# Minibinder variants against an Acetobacter short-chain dehydrogenase/reductase

The binder covered a mostly helical surface of the Acetobacter short-chain dehydrogenase/reductase SDR, running from a cluster of basic side chains, past a tryptophan, to a hydrophobic stretch of valines and leucines. All structures and binding changes described here were computed, with none measured at the bench.

Target sequence: MKNFPGDALFCLDGKGKNVSSEASGRDILRSVLITGATGGIGAELASYYATPGRTLILWGRNAQRLTQLATECCAKGAVVHTRQVDLCDGAAALAAFEEDDATHKPDCVVLGAGLSDIQSLEDRTEDPQKVLQLGLVNYATPVTLATAAAKSMAERNGGHIALIGSVAGFYEMPFSAAYSSSKSGLAFFAKAAGLAWQQYGVKLTLIVPGFVDTPMSQRLEGPRPFLVPAKKAARVIVRAIARGQREYIFPWPFRVLRVVERLLPQKLREYILLRLAVGQKER

Starting binder, 86 residues: GDDEDEEDAEEAELEALMLRFLFLIARMIRQGKHGAEAIAYVIQGLIYAAKILIGFATGLLSKEERKANREAFRDFLDKFEDYVNQ

Modelled complex:
């Protein structure tokens, strides 16, 4: 029985030639592990990284989507391995990571899996089981895997780790407290761990997207301001990782909004928020 | 433009213009400038900022129109900075 548990090889070795000249020195990543690879951002990241001379290790829950993505990445010349993983089981995810790390020695790990949820207007609270699930998938397991990756990379001359956050992690979002708090916790972890790990050549990048056009964001019922195509999101994420940026917020209006927040006195902020709530009530 | 680097450079310029506007407002307030002229500069700046944000969000403007909007905002910011420096 080959590739048990869940590690499958889908193609022959890539040729290792035709690495783009724009990738000189900045696109030196040889082995990239992506969790949440079947998600909208994850799939586009896999597609963007798929090039001759690169190995991809793709994690996801959906075996059919993983196989389809692997076939597409192999057609681009990458060597692709897949693993079906449930990130709600952090101990199993850690063990799976240790196996893939020992075998493939990734120099880049992108922790892109995530779930979203919003409280129904008919409910008084969020669902406790979903709250637990969001904490495990969006926070506990990703920071566990990031730590395991950092530990291994520190022994190997460093590497890159990316955590996929959200602008929602900057705001107290009613009806999405579990989601926004999980992304806030991830952001705090990235700041602390990134500082601690840099002495070992481990570059931890927190990616903070606004709205990206993916199946996950298409399920949102509200407006999606400054919507970014998933292909563009992948491009800017790859560049931020390659540059070793500690935090990368995109698109740019959300970076400007962060400055606005620092410039607003607390009482003025509260006044504006109150006026928005009153205007909403008058309909 | 002919590649993704030109798009990224345009976005960096838009961000820089917005941050310059915000910091000029902060400087104006710190210097105690107020009244009708100060308000007029802020309102005019908000109009330019709105044109930039709408163009970025909608994608409805040509490359030439977006460039014209950026240049107009930069020219305005130069005048606003002169006012703040008085």
């Amino acid at each position: 029985m080959k590739n048990f548990p869940g590690d499958a090889l889908f193609c022959l070795d890539g040729k290792g030639k035709n690495v783009s000249s724009e990738a000189s020195g900045r696109d030196i990543l040889r082995s990239v592990l992506i969790t949440g690879a079947t998600g909208g951002i994850g799939a586009e990241l896999a597609s963007y990284y798929a090039t001759p001379g690169r190995t991809l290790i793709l994690w996801g829950r959906n075996a059919q989507r993983l196989t389809q993505l692997a076939t597409e990445c192999c057609a681009k010349g990458a060597v692709v391995h897949t693993r079906q993983v449930d990130l709600c089981d952090g101990a199993a995810a850690l063990a799976a990571f240790e196996e893939d790390d020992a075998t493939h020695k990734p120099d880049c790990v992108v922790l892109g899996a995530g779930l979203s949820d919003i409280q129904s207007l008919e409910d008084r609270t969020e669902d406790p089981q979903k709250v637990l699930q969001l904490g495990l998938v969006n926070y506990a397991t990703p920071v566990t895997l990031a730590t395991a990756a950092a530990k291994s990379m520190a022994e190997r001359n460093g590497g890159h780790i990316a955590l996929i956050g959200s602008v929602a992690g900057f705001y107290e979002m009613p009806f999405s407290a579990a989601y926004s708090s999980s992304k806030s916790g991830l952001a705090f972890f990235a700041k602390a761990a990134g500082l601690a790990w840099q002495q070992y050549g481990v570059k931890l990048t927190l990616i903070v997207p606004g709205f990206v056009d993916t199946p996950m964001s298409q399920r949102l019922e509200g407006p999606r301001p400054f919507l970014v195509p998933a292909k563009k999101a992948a491009r800017v994420i790859v560049r931020a990782i390659a540059r070793g940026q500690r935090e990368y917020i995109f698109p740019w209006p959300f970076r400007v909004l962060r400055v606005v927040e620092r410039l607003l006195p607390q009482k003025l902020r509260e006044y504006i928020l109150l006026r928005l709530a009153v205007g909403q009530k008058e309909r | 433009g002919d590649d993704e680097d030109e798009e990224d450079a345009e976005e960096a310029e838009l961000e820089a213009l917005m941050l310059r506007f915000l910091f000029l407002i902060a400087r104006m307030i710190r210097q105690g400038k107020h009244g009708a002229e100060a308000i007029a500069y802020v309102i005019q700046g908000l109009i330019y900022a709105a044109k930039i944000l709408i163009g970025f969000a909608t994608g409805l403007l040509s490359k030439e129109e977006r460039k014209a909007n950026r240049e107009a905002f930069r020219d305005f910011l130069d005048k606003f900075e002169d006012y703040v420096n008085q």

In the starting model, the binder's first helix set Glu4, Asp5, Glu7, Asp8 and Glu11 against the target's Lys232, Arg235 and Arg239, then continued over Trp252 and the valines beyond it. The second helix lay against the target's Phe226, Pro251, Trp252 and Pro253. Each design below was made from, and compared with, the best one up to that point, called the parent.

## Around Trp252 and the neighbouring valines

The E15Y/M18F/I52F design's engagement with the target was predicted to fade. In the parent, all three binder residues touched the target's Trp252, with Glu15 also forming a salt bridge to Arg255 and Met18 reaching Val256. The variant could not be placed reliably. Three new aromatic rings may have crowded the tryptophan, or the missing charge may have mattered more. The starting design remained the parent.

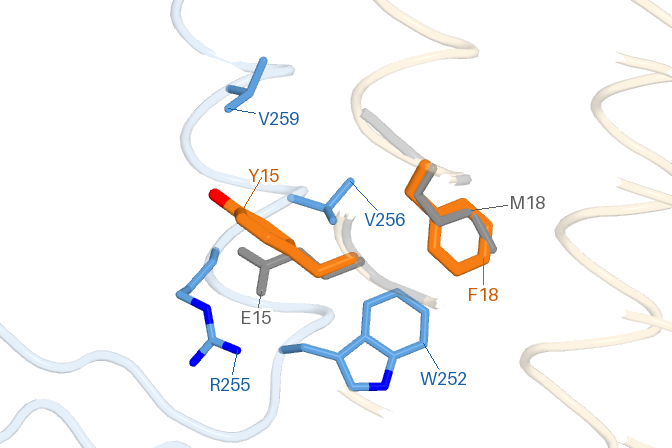
E15Y/M18F laid onto the parent's pose near target Trp252, Arg255, Val256 and Val259, with old side chains gray, new ones orange and target residues blue. Each close-up shows one of several predicted models, with close polar atoms joined by dashes; the text follows the consensus of the predictions, so the two can differ.

After D5Y/F23S/I52L, the modelled binder held the target more loosely than the parent did. Binder Asp5 had paired with target Arg239, Phe23 had grazed Val259, and Ile52 had rested on Trp252. With no dependable pose for the variant, the cost could not be divided among a lost charge, a lost ring and a reshaped aliphatic side chain. None was kept.

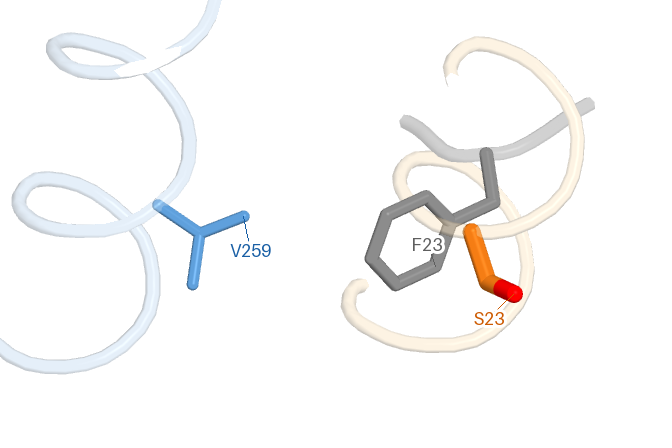
The binder's F23S mutation beside target Val259.

As for F23Y, the binder ended up with about the same predicted binding as before. Phe23 had only brushed the target's Val259, and the tyrosine made no consistent contact. A ring so marginal to this pose probably had little to gain or lose from an added hydroxyl, and the parent stayed.

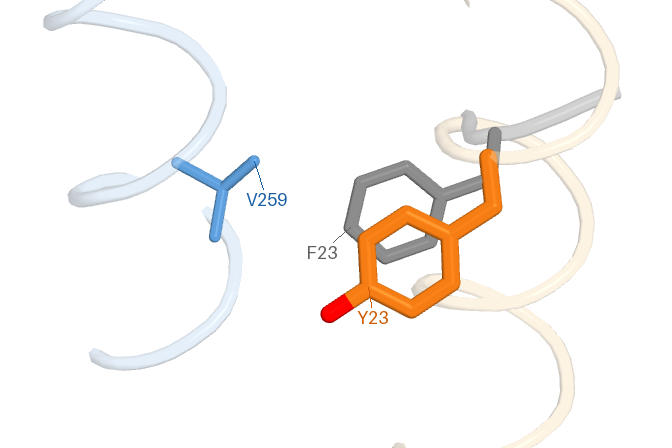
The binder's F23Y mutation beside target Val259.

Computed engagement weakened in the L19K design. Binder Leu19 had sat against the target's Val256 and Val259, and with lysine there the complex had no trustworthy arrangement. Valines offer a charged amine nothing in exchange for the water it would shed, which plausibly explains the loss. Leucine was retained.

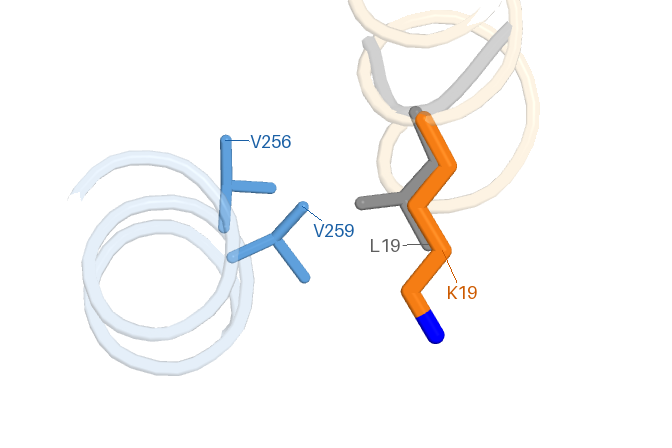
L19K laid onto the parent's pose, with target Val256 and Val259.

After L14Q, the binder was predicted to hold on far more tightly than the parent. Leu14 had simply leaned on the target's Trp252, whereas Gln14 kept that packing and added a hydrogen bond to the same residue. Tryptophan is easy to treat as purely greasy, but it has polar groups in its ring NH and backbone. Glutamine apparently suited both aspects, supplying methylenes for packing and an amide for bonding. This design became the parent.

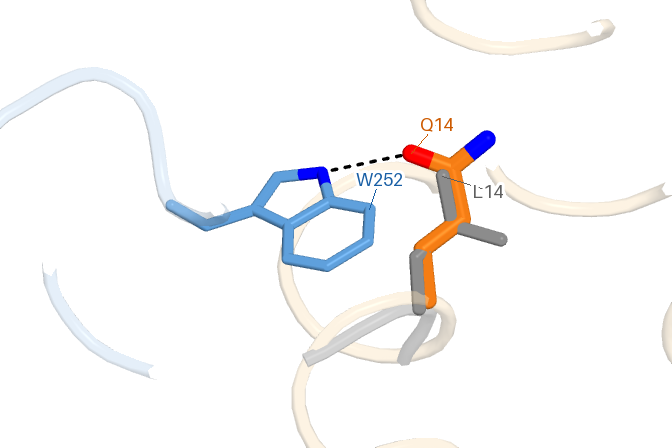
The binder's L14Q mutation against target Trp252.

With L22T/I47Q, the binder ended up binding better in the prediction. Leu22 had touched the target's Val259 and Val260, while the smaller Thr22 touched Val260 and Leu264. Binder Ile25 and Ile29 picked up target Leu264 and Pro265, respectively, although binder Asp5 lost its salt bridge to Arg239. A shorter side chain may have let this end of the helix settle closer. Binder position 47 had no lasting contact either way, but an indirect contribution could not be excluded. Both mutations were carried forward.

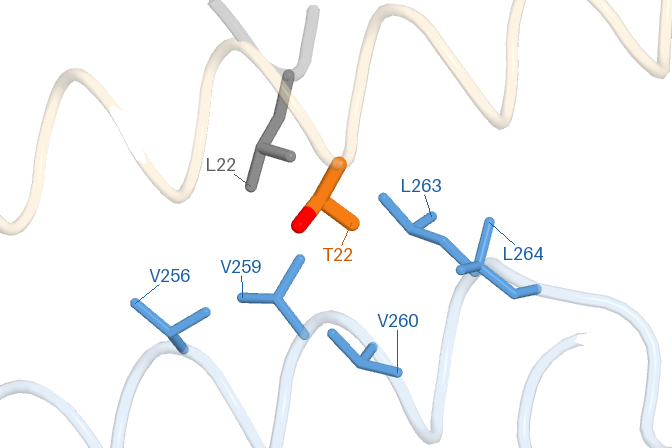
L22T among target Val256, Val259, Val260, Leu263 and Leu264.

The Q14N/I43A design's modelled engagement remained steady. Asn14, a methylene shorter than glutamine, still lay against the target's Trp252 but lacked the hydrogen bond. Ala43 skimmed target Arg275, where Ile43 had made no regular contact, and binder Leu46 and Ile54 gained packing on Arg275 and Arg283. Those gains may have offset the lost bond, or a polar residue at position 14 may have been useful even without it. The parent was unchanged.

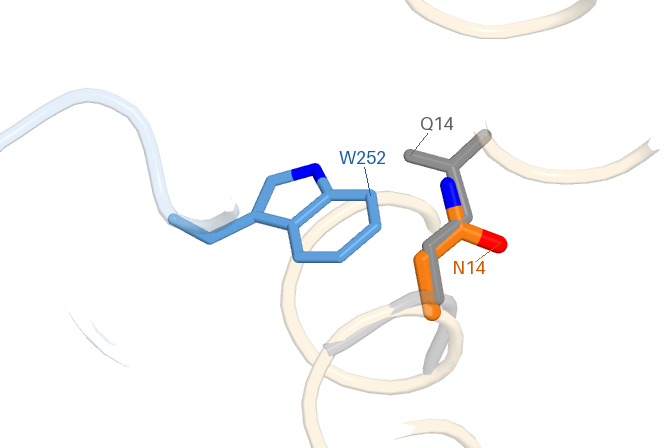
The binder's Q14N mutation next to target Trp252.

## Arg255 and the basic cluster

After Q14L/E15L, the binder's expected grip was far looser than the parent's. Gln14 had hydrogen-bonded to the target's Trp252, and Glu15 had touched that residue while pairing with Arg255. Leucine side chains can make neither polar interaction, and no convincing pose emerged. Because this design also undid the favorable L14Q, the share owed to Glu15 was unclear. Both mutations were dropped.

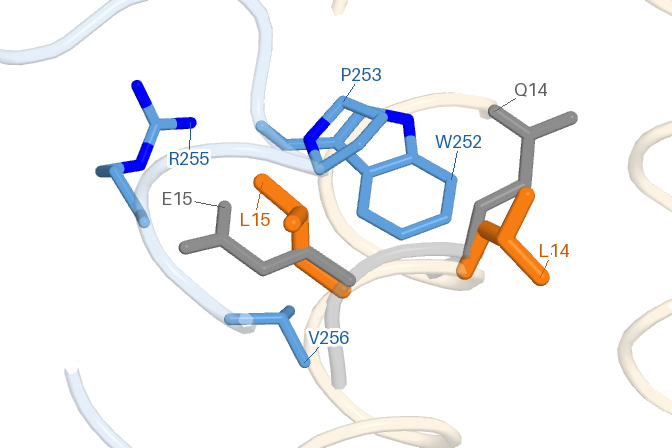
Q14L/E15L laid onto the parent's pose, with target Trp252, Pro253, Arg255 and Val256.

As for E15R/L46I, predicted binding ended up far worse. In the parent, binder Glu15 bridged to target Arg255 and binder Leu46 rested on Tyr271, but the variant's position was too uncertain to read contacts from. Repulsion between the two arginines was the obvious suspect, though the change in branching at position 46 was not tested separately. The parent stood.

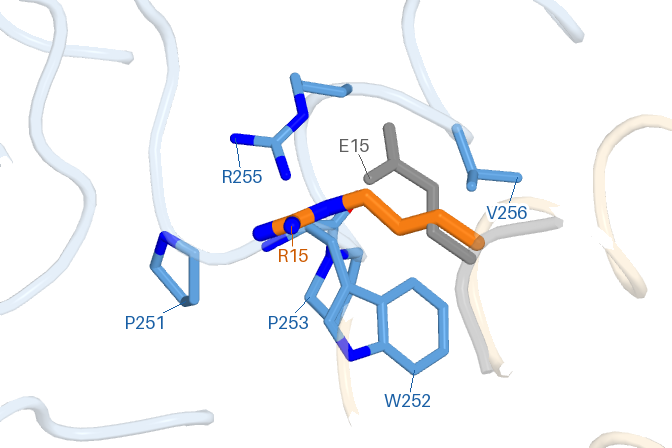
E15R laid onto the parent's pose, with target Pro251, Trp252, Pro253, Arg255 and Val256.

The E4I/E7R/I43V design's engagement fell sharply in the calculation. Binder Glu4 and Glu7 had formed salt bridges with the target's Arg235 and Lys232, while Ile43 had no stable partner. No reliable complex was obtained. Removing one negative charge and reversing another probably spoiled the match to the basic cluster, and the design was set aside.

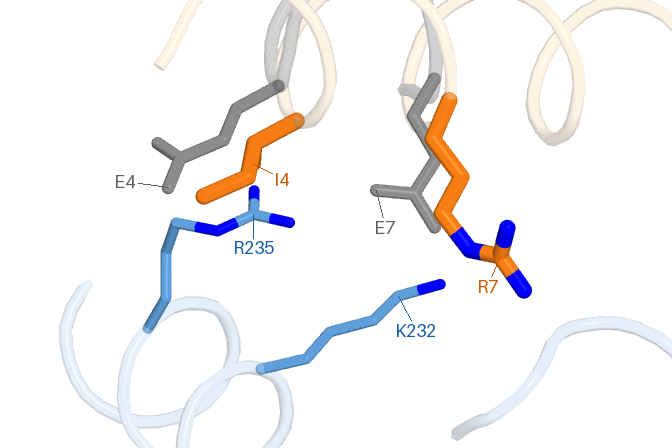
E4I/E7R laid onto the parent's pose, facing target Lys232 and Arg235.

After E15Q/I29A, the binder was expected to hold on much more loosely than the parent. Glutamine has nearly the shape of Glu15 but cannot form its salt bridge to target Arg255, and alanine lacks the bulk that Ile29 had placed on target Pro265. Either loss could have mattered, and the variant had no well-defined pose to settle it. It was not kept.

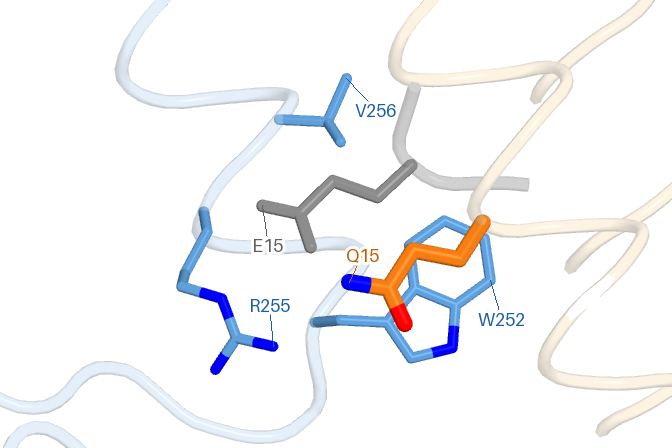
E15Q beside target Trp252, Arg255 and Val256.

## The flanks, from Lys232 to Arg275

With E4L/I43K/L46V, the binder came out with better computed binding. Leu4 still packed against the target's Arg235, though without the salt bridge. On the binder's second helix, Lys43 met target Tyr271, which Ile43 had not, and Val46 contacted Ile272 and Arg275, whereas Leu46 had touched Tyr271. Lysine's long carbon chain can lie along an aromatic ring while its charge stays in water, so broader coverage of this target helix may have helped. No mutation could be credited alone, and all three passed into the new parent.

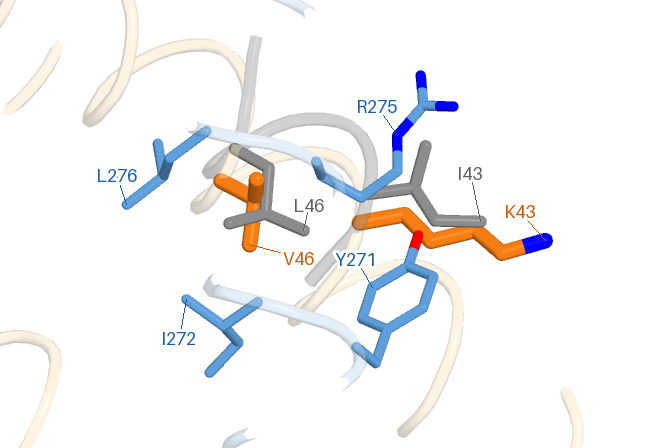
I43K/L46V against target Tyr271, Ile272, Arg275 and Leu276.

The L4Y design's engagement was predicted to stay level. Tyrosine lay against the target's Arg235 as leucine had, suggesting that this binder position could accept quite different shapes. Leu4 stayed in the parent.

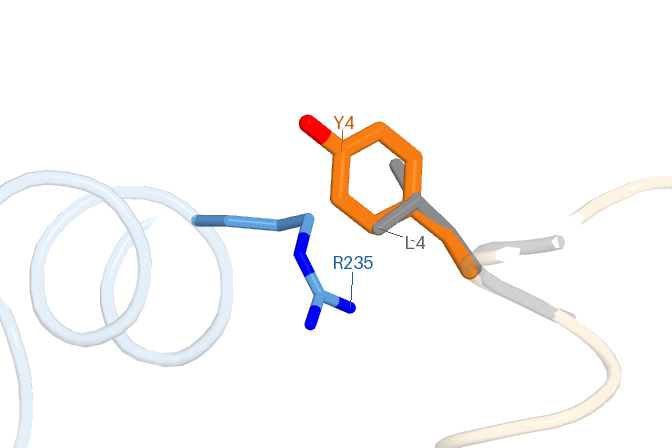
The binder's L4Y mutation alongside target Arg235.

After E11I/I25W, the modelled hold was far weaker than the parent's. Ile11 still touched the target's Trp252 but gave up Glu11's salt bridge to Lys232. Trp25 contacted target Leu264 as Ile25 had, yet binder Thr22 lost Leu264 and binder Leu53 lost Leu276. The large indole may have propped the surfaces apart, compounding the missing charge. Neither mutation was carried forward.

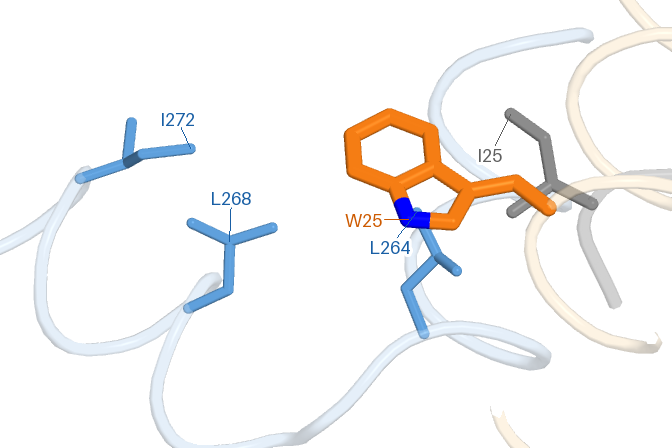
I25W near target Leu264, Leu268 and Ile272.

As for L4V/E11K, the binder was predicted to bind far worse. Leu4 had rested on the target's Arg235, and Glu11 had paired with Lys232 while touching Trp252. The variant could not be positioned with any certainty. Since binder position 4 had accepted other changes, a lysine facing target Lys232 seemed the likelier cause, although a cost from valine remained possible. The parent was retained.

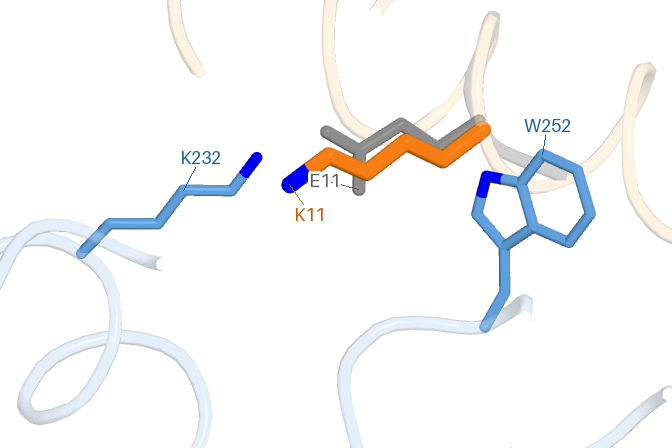
E11K laid onto the parent's pose, with target Lys232 and Trp252.

The I25V design's computed engagement held about steady. Valine preserved the contact with the target's Leu264, so isoleucine's extra carbon apparently added little. The parent kept Ile25.

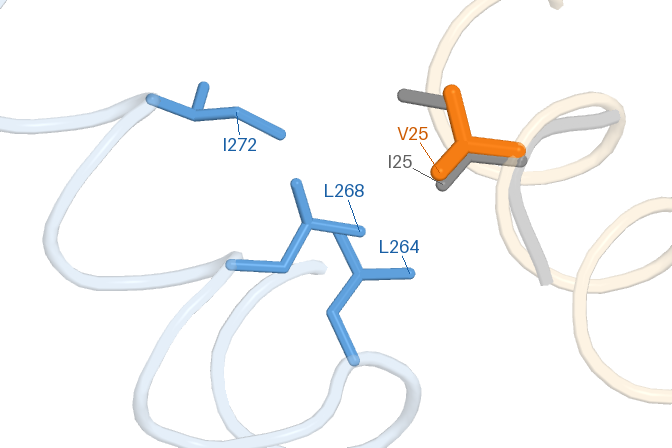
I25V near target Leu264, Leu268 and Ile272.

## The whole interface

The best design overall carried E4L/L14Q/L22T/I43K/L46V/I47Q. Its interface was modelled with confidence, and its predicted binding was far better than the starting design's.

Final sequence: GDDLDEEDAEEAEQEALMLRFTFLIARMIRQGKHGAEAIAYVKQGVQYAAKILIGFATGLLSKEERKANREAFRDFLDKFEDYVNQ

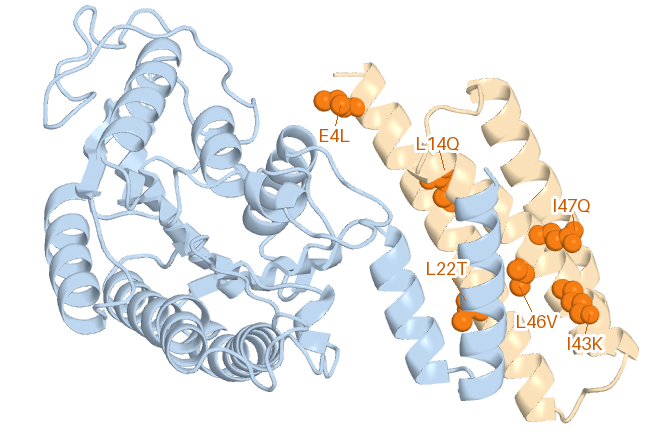
The final complex, with the target pale blue, the binder pale orange and side chains that differ from the start as orange spheres.

The predictions favored a binder that surrounded the target's Trp252 with both packing and polar contacts. Glutamine at binder position 14 had the clearest support, alongside the hydrophobic Met18, Ile52, Leu53 and Phe56, the last two of which were never varied. They also favored acids at binder positions 7, 8, 11 and 15, facing the target's Lys232, Arg235, Arg239 and Arg255. Every design that replaced Glu7, Glu11 or Glu15 fared worse, though always with other mutations present, and Asp8 went untested. Position 4 did not need its charge.

Along the target's hydrophobic stretch from Val256 to Pro265, the preferred binder had leucine at 19 and modestly sized neighbours: threonine at 22, isoleucine or valine at 25, and isoleucine at 29. Its Lys43 and Val46 covered the target's Tyr271, Ile272 and Arg275. The predictions argued against positive charges opposite the target's Lys232 and Arg255, lysine against its valines, and, more tentatively, extra aromatic bulk around Trp252 or Leu264.